The target is an ABM domain-containing protein from Bacteroidota.

Target sequence: MVIEYIRYQVELSGREAFLAAYTQAAAQLDASPYCLTYQLSECLEEAGQFILRIEWTSAGEHLDGFRKSDLFPAFFAHVKGFFTSIQEMRHYQFIPLHGKKEPAA

Starting minibinder sequence: GKIDLSNPKILKDFLERELKEVSRIIGSSAVYDLYKSSSSPEGFVKLLRKEAAKFLAGEFPTDPAFYIGLAAAIVLKRMEEAEAQ

Structure prediction before any mutation:
Amino acid sequence: MVIEYIRYQVELSGREAFLAAYTQAAAQLDASPYCLTYQLSECLEEAGQFILRIEWTSAGEHLDGFRKSDLFPAFFAHVKGFFTSIQEMRHYQFIPLHGKKEPAA
Amino acid sequence: GKIDLSNPKILKDFLERELKEVSRIIGSSAVYDLYKSSSSPEGFVKLLRKEAAKFLAGEFPTDPAFYIGLAAAIVLKRMEEAEAQ
């Protein structure tokens, strides 16, 4: 498993279009057997900065499985208009340091 | 501030800086390696325009082509912004 982080800086006038684009592109991530999870977050300190976190089964399955699949053209078409807003795009090795707590009842 | 990219020295310095930075941003040195072997900054801008157009049309048959096209699109946008400021 690898984690991809993509950080965007989006003009505020484009914020709603960005969210709509990724809402549509999520369908291609949902359909991929190589995408385990995805999460989109907006920075509280700097409006218009977003980070997309995608868990892939492996780097190879992301690059050769998803990016070369029939799913990718539709995914790409949804989000390509925001690619010039990318500020960071990297794959990270998962380190098994994690925890989960249940909310208080 | 506005930057005069029609000046060859200014263009060369801009491309060196921005191609290196964008390579770090996207995690691929493919475009920067290509620039380092080029002999003409102006000629390289023509190459960037071609690669960005192919990229936006969805034409990237290899992983290097994907990253070169992505980097080209970003750098051309930054050139536009620099000339407009």

All structures and binding outcomes described here come from computation, not from measurement.

The starting design is the first reference, and the first mutations to it are L56→E, F60→W and L70→F. L56 makes a backbone hydrogen bond to target K80, F60 rests against target F72 and F76, and L70 meets target F83 and M89. The combination is predicted to be deleterious. These contacts survive and F70 also reaches target I86, but binder Y67 loses target M89, perhaps crowded out by the larger ring.

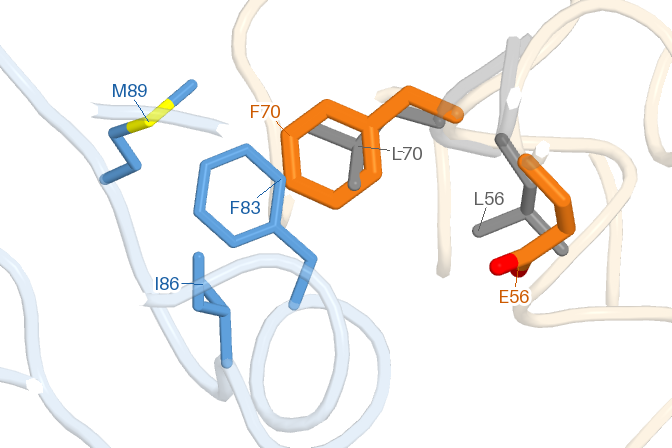
Binder mutations L70→F and L56→E near target F83, I86 and M89, with old side chains gray, new ones orange and target residues blue. In every panel, a dashed line is a polar contact in that particular model; the text goes by what most predictions agree on, which may be fewer bonds.

The next design combines F60→W and L70→V with F66→H, which replaces a ring lying against target R67. It is expected to be a much weaker binder. No reliable placement on the target emerges, so the loss cannot be traced to any one contact.

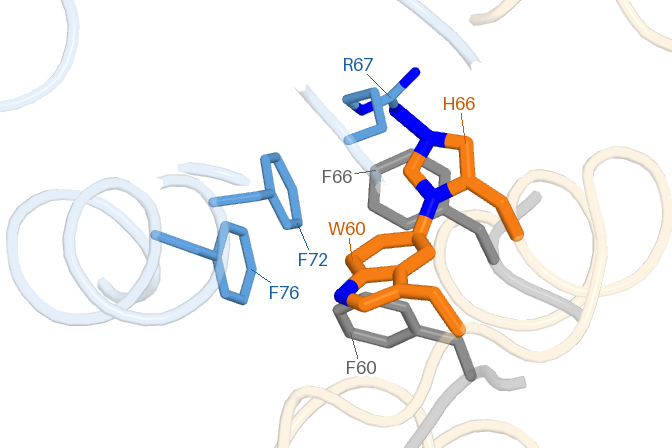
F60→W and F66→H with target R67, F72 and F76.

F66→H is now paired with R24→A, where the arginine makes a backbone hydrogen bond to target R90. The prediction is strongly deleterious. A24 keeps that bond, while H66 only grazes target R67. A smaller, more polar ring may cover the arginine poorly, though the histidine's effect is not isolated.

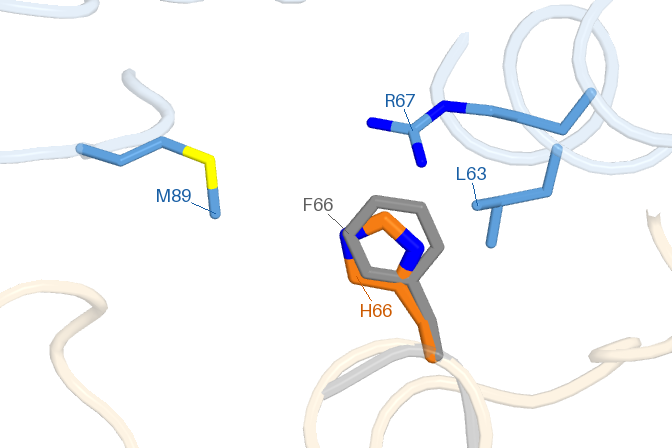
F66→H beside target L63, R67 and M89.

F66→Y, on its own, adds a hydroxyl to the ring next to target R67. This is predicted to be neutral. Y66 retains that contact and reaches target F72. Elsewhere, binder L56, F60 and T62 gain contacts while binder F55 loses target F83. Tyrosine seems an adequate substitute, but the reference keeps F66.

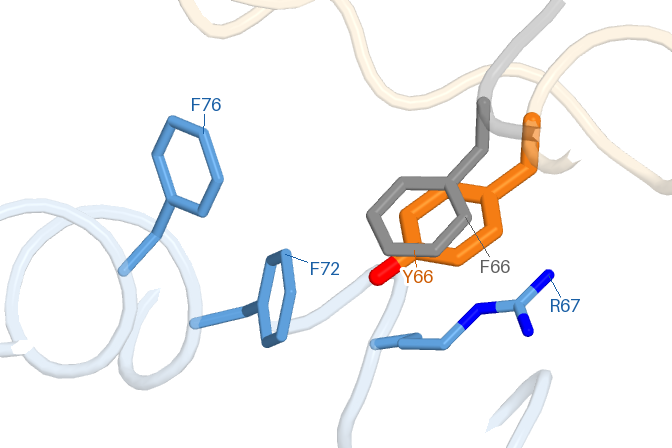
F66→Y with target R67, F72 and F76.

In the binder's third helix, F55 nestles against target F76 and F83. The mutation F55→R is predicted to be highly deleterious, and the model cannot settle on a bound arrangement. A flexible, charged side chain is probably a poor replacement for a ring in this nonpolar patch.

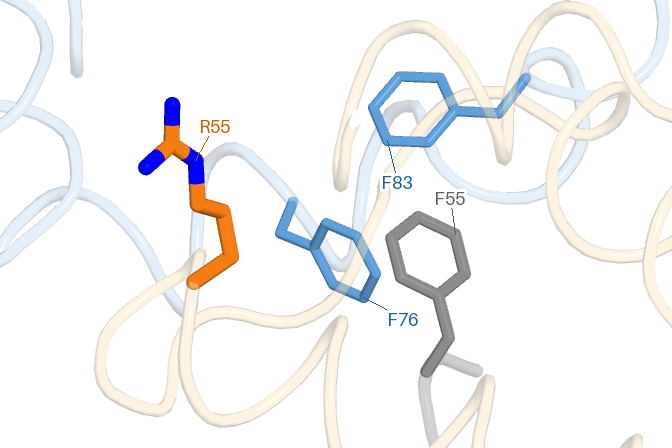
F55→R with target F76 and F83.

R24→E and I26→Y alter the first helix, where R24 has its backbone bond to target R90 and I26 just brushes target M89 and R90. A much weaker binder is expected. The bond persists, Y26 contacts target I86 and M89, and binder I25 gains target E88, but binder Y67 loses M89. The new tyrosine may compete for that methionine, although the glutamate could also be responsible.

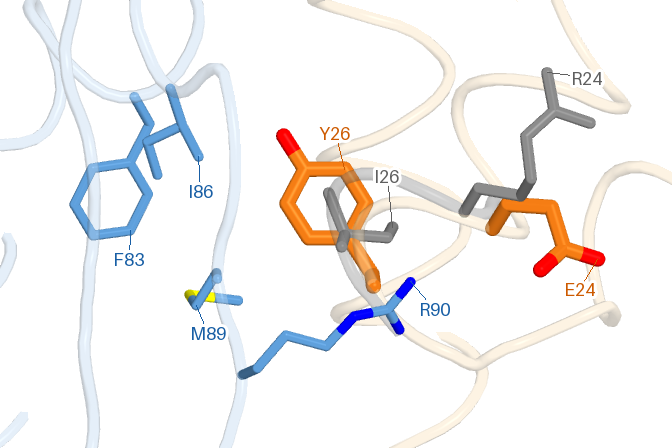
I26→Y and R24→E near target F83, I86, M89 and R90.

F60→V shrinks the side chain against target F72 and F76, while Y67→W enlarges one against target M89. Together they are predicted to be deleterious. W67 still meets M89, but V60 holds only F72, suggesting that valine is too short to span the patch.

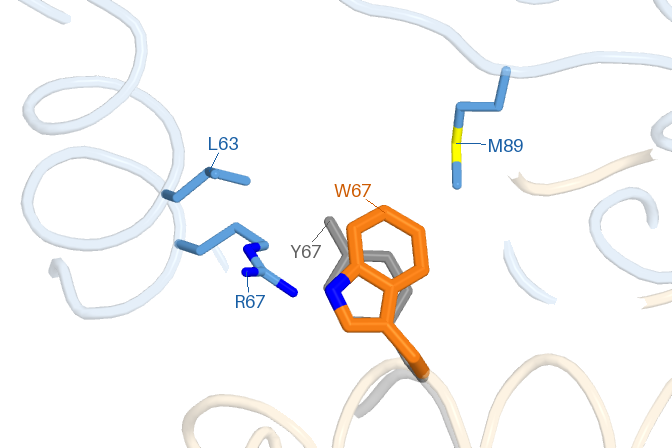
Y67→W beside target L63, R67 and M89.

Next come V31→A, at a position with no lasting target contact, and L56→M, at the backbone bond to target K80. The pair is predicted to be beneficial and becomes the reference. M56 keeps the bond and also lies along K80, plausibly because flexible methionine fits the lysine's hydrocarbon stem. A31 makes no steady contact, but an indirect contribution remains possible.

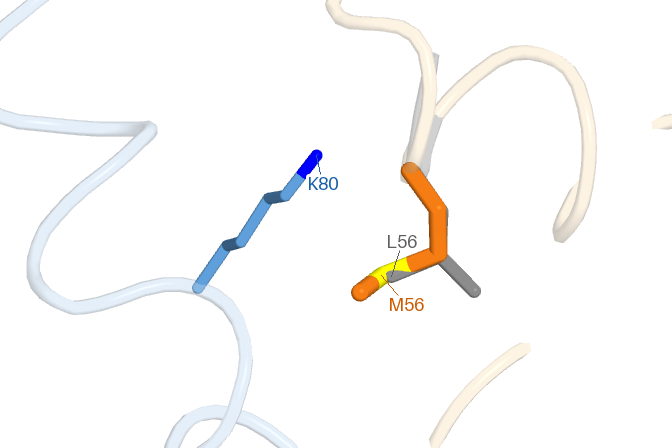
L56→M next to target K80.

R24→Y, F55→I and I74→V are applied together. R24 bonds through its backbone to target R90 but also places positive charge near it, F55 contacts target F76 and F83, and I74 skims target F83 and T84. Predicted binding is much weaker. Y24 keeps the bond and V74 still skims the surface, whereas I55 loses F83. That lost aromatic contact is a plausible cause.

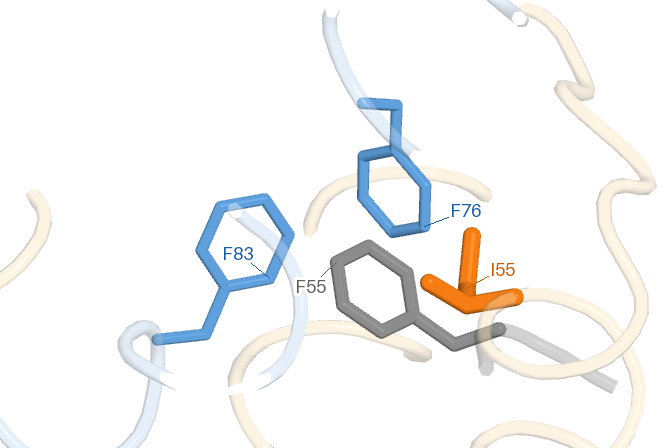
F55→I with target F76 and F83.

G27→Y puts a ring on a loop glycine that hardly reaches target M89 and R90. The predicted effect is neutral. Y27 leans on R90 and binder I26 settles against M89, so there appears to be room for a ring, yet the added contacts bring no clear gain. The reference is unchanged.

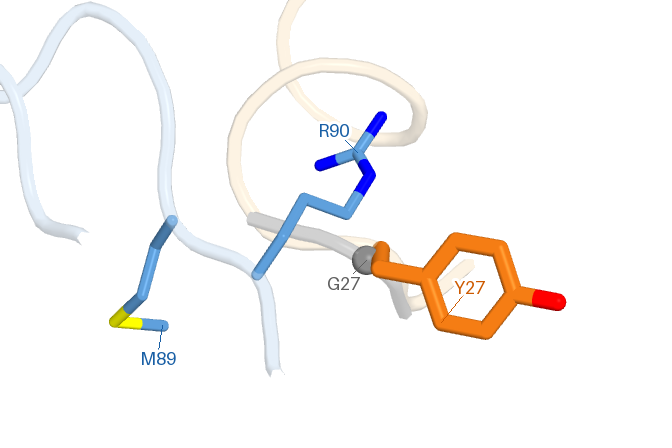
G27→Y near target M89 and R90.

F60→K exchanges the ring against target F72 and F76 for a charged chain. This design is expected to be a weaker binder. K60 instead touches target K68 and P73 and forms a salt bridge with target D70, while binder D63 pairs with target R67. These ion pairs apparently do not repay the lost aromatic packing.

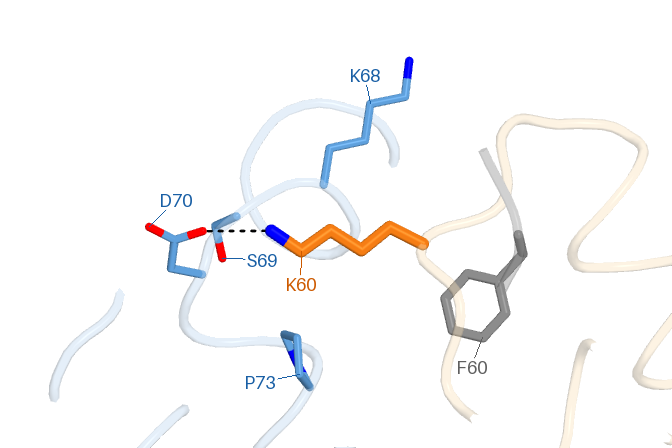
F60→K with target K68, S69, D70 and P73.

L70→R introduces charge where leucine meets target F83 and M89. It is predicted to be strongly deleterious. The arginine reaches the same residues, and binder D63 gains salt bridges to target R67 and K68. The likely cost is stripping water from a charged group in nonpolar surroundings.

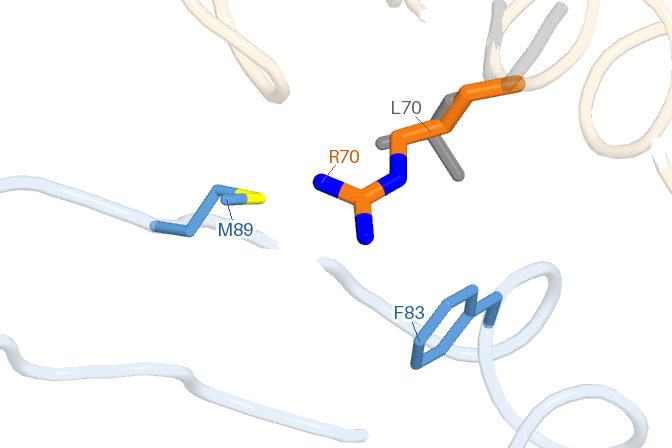
L70→R beside target F83 and M89.

F55→D and M56→E place acids where the binder contacts target F76, F83 and K80. The outcome is predicted to be deleterious. D55 forms a salt bridge and a backbone bond with K80 but gives up the aromatic contacts, and E56 only brushes F76. Binder A57 moves against target F72, P73 and F76, while binder F60 loses F72. Charge pairing again seems a poor trade for nonpolar contact.

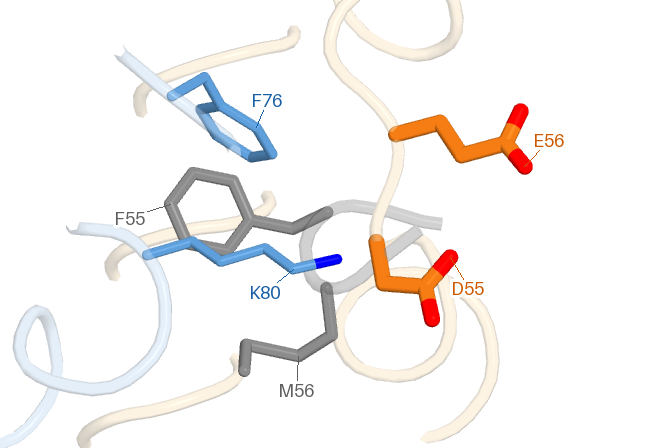
F55→D and M56→E near target F76 and K80.

F55→D returns with R24→L and G58→T. In the reference, F55 sits against target F76 and F83, R24 bonds to target R90, and G58 grazes F76. The design is expected to bind far more weakly. L24 keeps the backbone bond, but D55 has no stable partner and T58 merely skims target P73. Binder M56 shifts from target K80 to F76, and binder F60 loses target F72, suggesting that this region slips without F55.

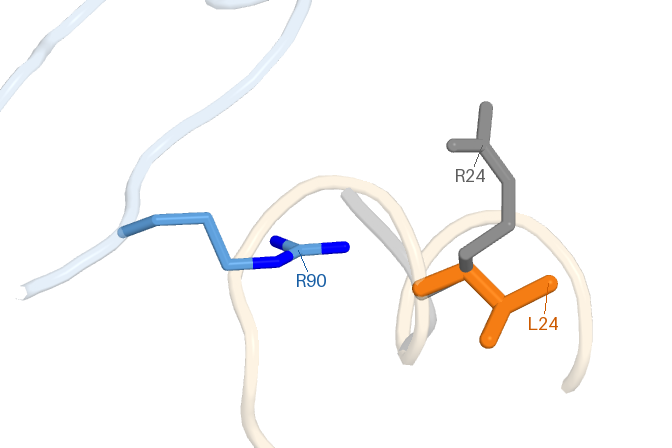
R24→L next to target R90.

F55→Q, F66→Y and L70→A change the side chains facing target F76, F83, R67 and M89. This set is predicted to be highly deleterious, with no dependable bound structure. Since F66→Y alone is tolerated, suspicion falls on the loss of nonpolar bulk at binder positions 55 and 70.

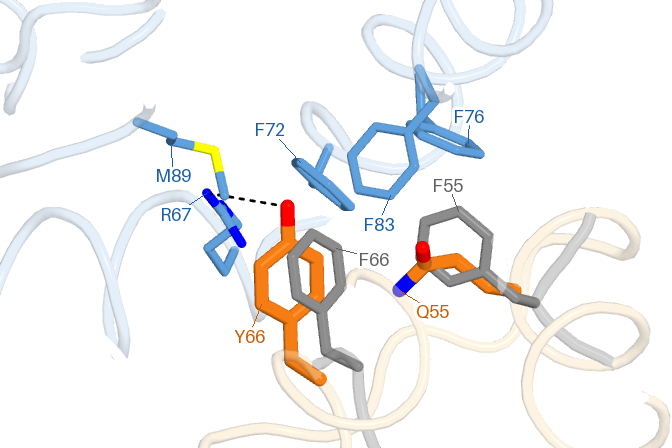
F66→Y and F55→Q with target R67, F72, F76, F83 and M89.

F55→M and F66→W replace the rings against target F76 and F83 and against target R67, respectively. A weaker binder is expected. M55 holds F76 but not F83, while W66 extends across R67, F83 and target F72. Even a nonpolar chain may not replace the ring at position 55, though the tryptophan could carry its own cost.

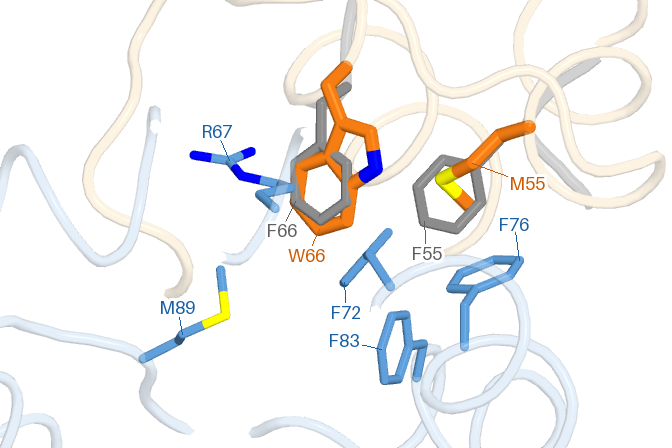
F66→W and F55→M with target R67, F72, F76, F83 and M89.

Binder D63 lies close to target D64, acid beside acid. The mutation D63→N is predicted to be beneficial and is carried into the reference. N63 hydrogen-bonds to D64. The amide is nearly the same size as the acid, so the gain probably comes from turning a repulsion into an attraction.

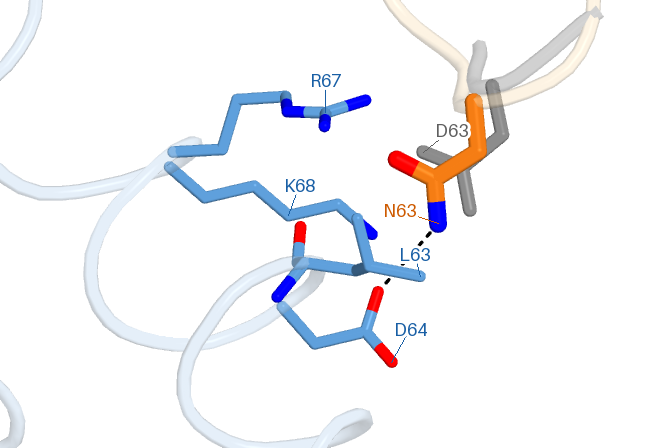
D63→N among target L63, D64, R67 and K68.

Another design combines L5→V, G27→F and A73→I. L5 has no steady target contact, G27 scarcely meets target M89 and R90, and A73 only grazes target T84. It is expected to be a stronger binder and becomes the reference. V5 still has no steady contact, but F27 rests on R90 and I73 on T84. Binder I25 gains a backbone bond to R90, and binder I26 picks up M89 as binder L70 loses it. Fuller packing may explain the gain, but no mutation is isolated, and the similar G27→Y was predicted to be neutral.

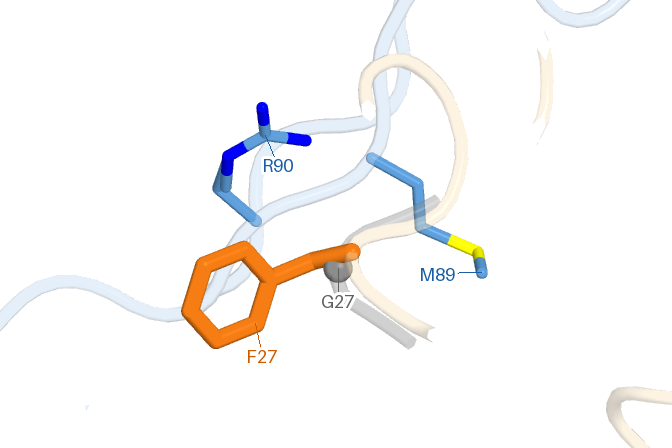
G27→F near target M89 and R90.

This last design is the best overall and is predicted to bind far more strongly than the start, with a confidently modelled interface. It carries L5→V, G27→F, V31→A, L56→M, D63→N and A73→I.

Final sequence: GKIDVSNPKILKDFLERELKEVSRIIFSSAAYDLYKSSSSPEGFVKLLRKEAAKFMAGEFPTNPAFYIGLAAIIVLKRMEEAEAQ

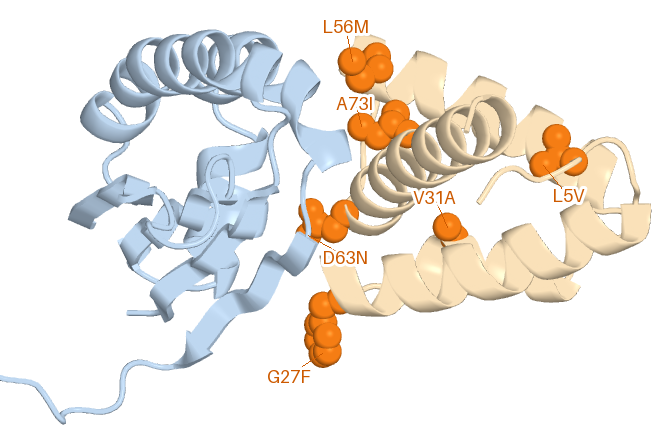
The final complex, with the target pale blue, the binder pale orange and side chains that differ from the start as orange spheres.

The predictions favor a binder that covers target F72, F76 and F83 with nonpolar side chains: phenylalanine at binder positions 55 and 60, and leucine at 70. Binder position 66 suits phenylalanine or tyrosine against target R67, and position 63 suits a neutral hydrogen-bonding amide beside target D64. Binder R24 and I25 hold the target strand at M89 and R90 through backbone bonds, with binder I26 and Y67 covering M89.

Around this core, the favored design has methionine at binder position 56 along target K80, phenylalanine at 27 on target R90, and I73 and K77 against target T84, though their individual contributions are unresolved. The predictions argue against charge at binder positions 55, 60 and 70, even when salt bridges appear, and against an acid facing target D64. Smaller side chains at 55, 60 and 70, histidine at 66 and replacements for binder R24 also warrant caution, although those nonpolar truncations and other substitutions appear only in combinations.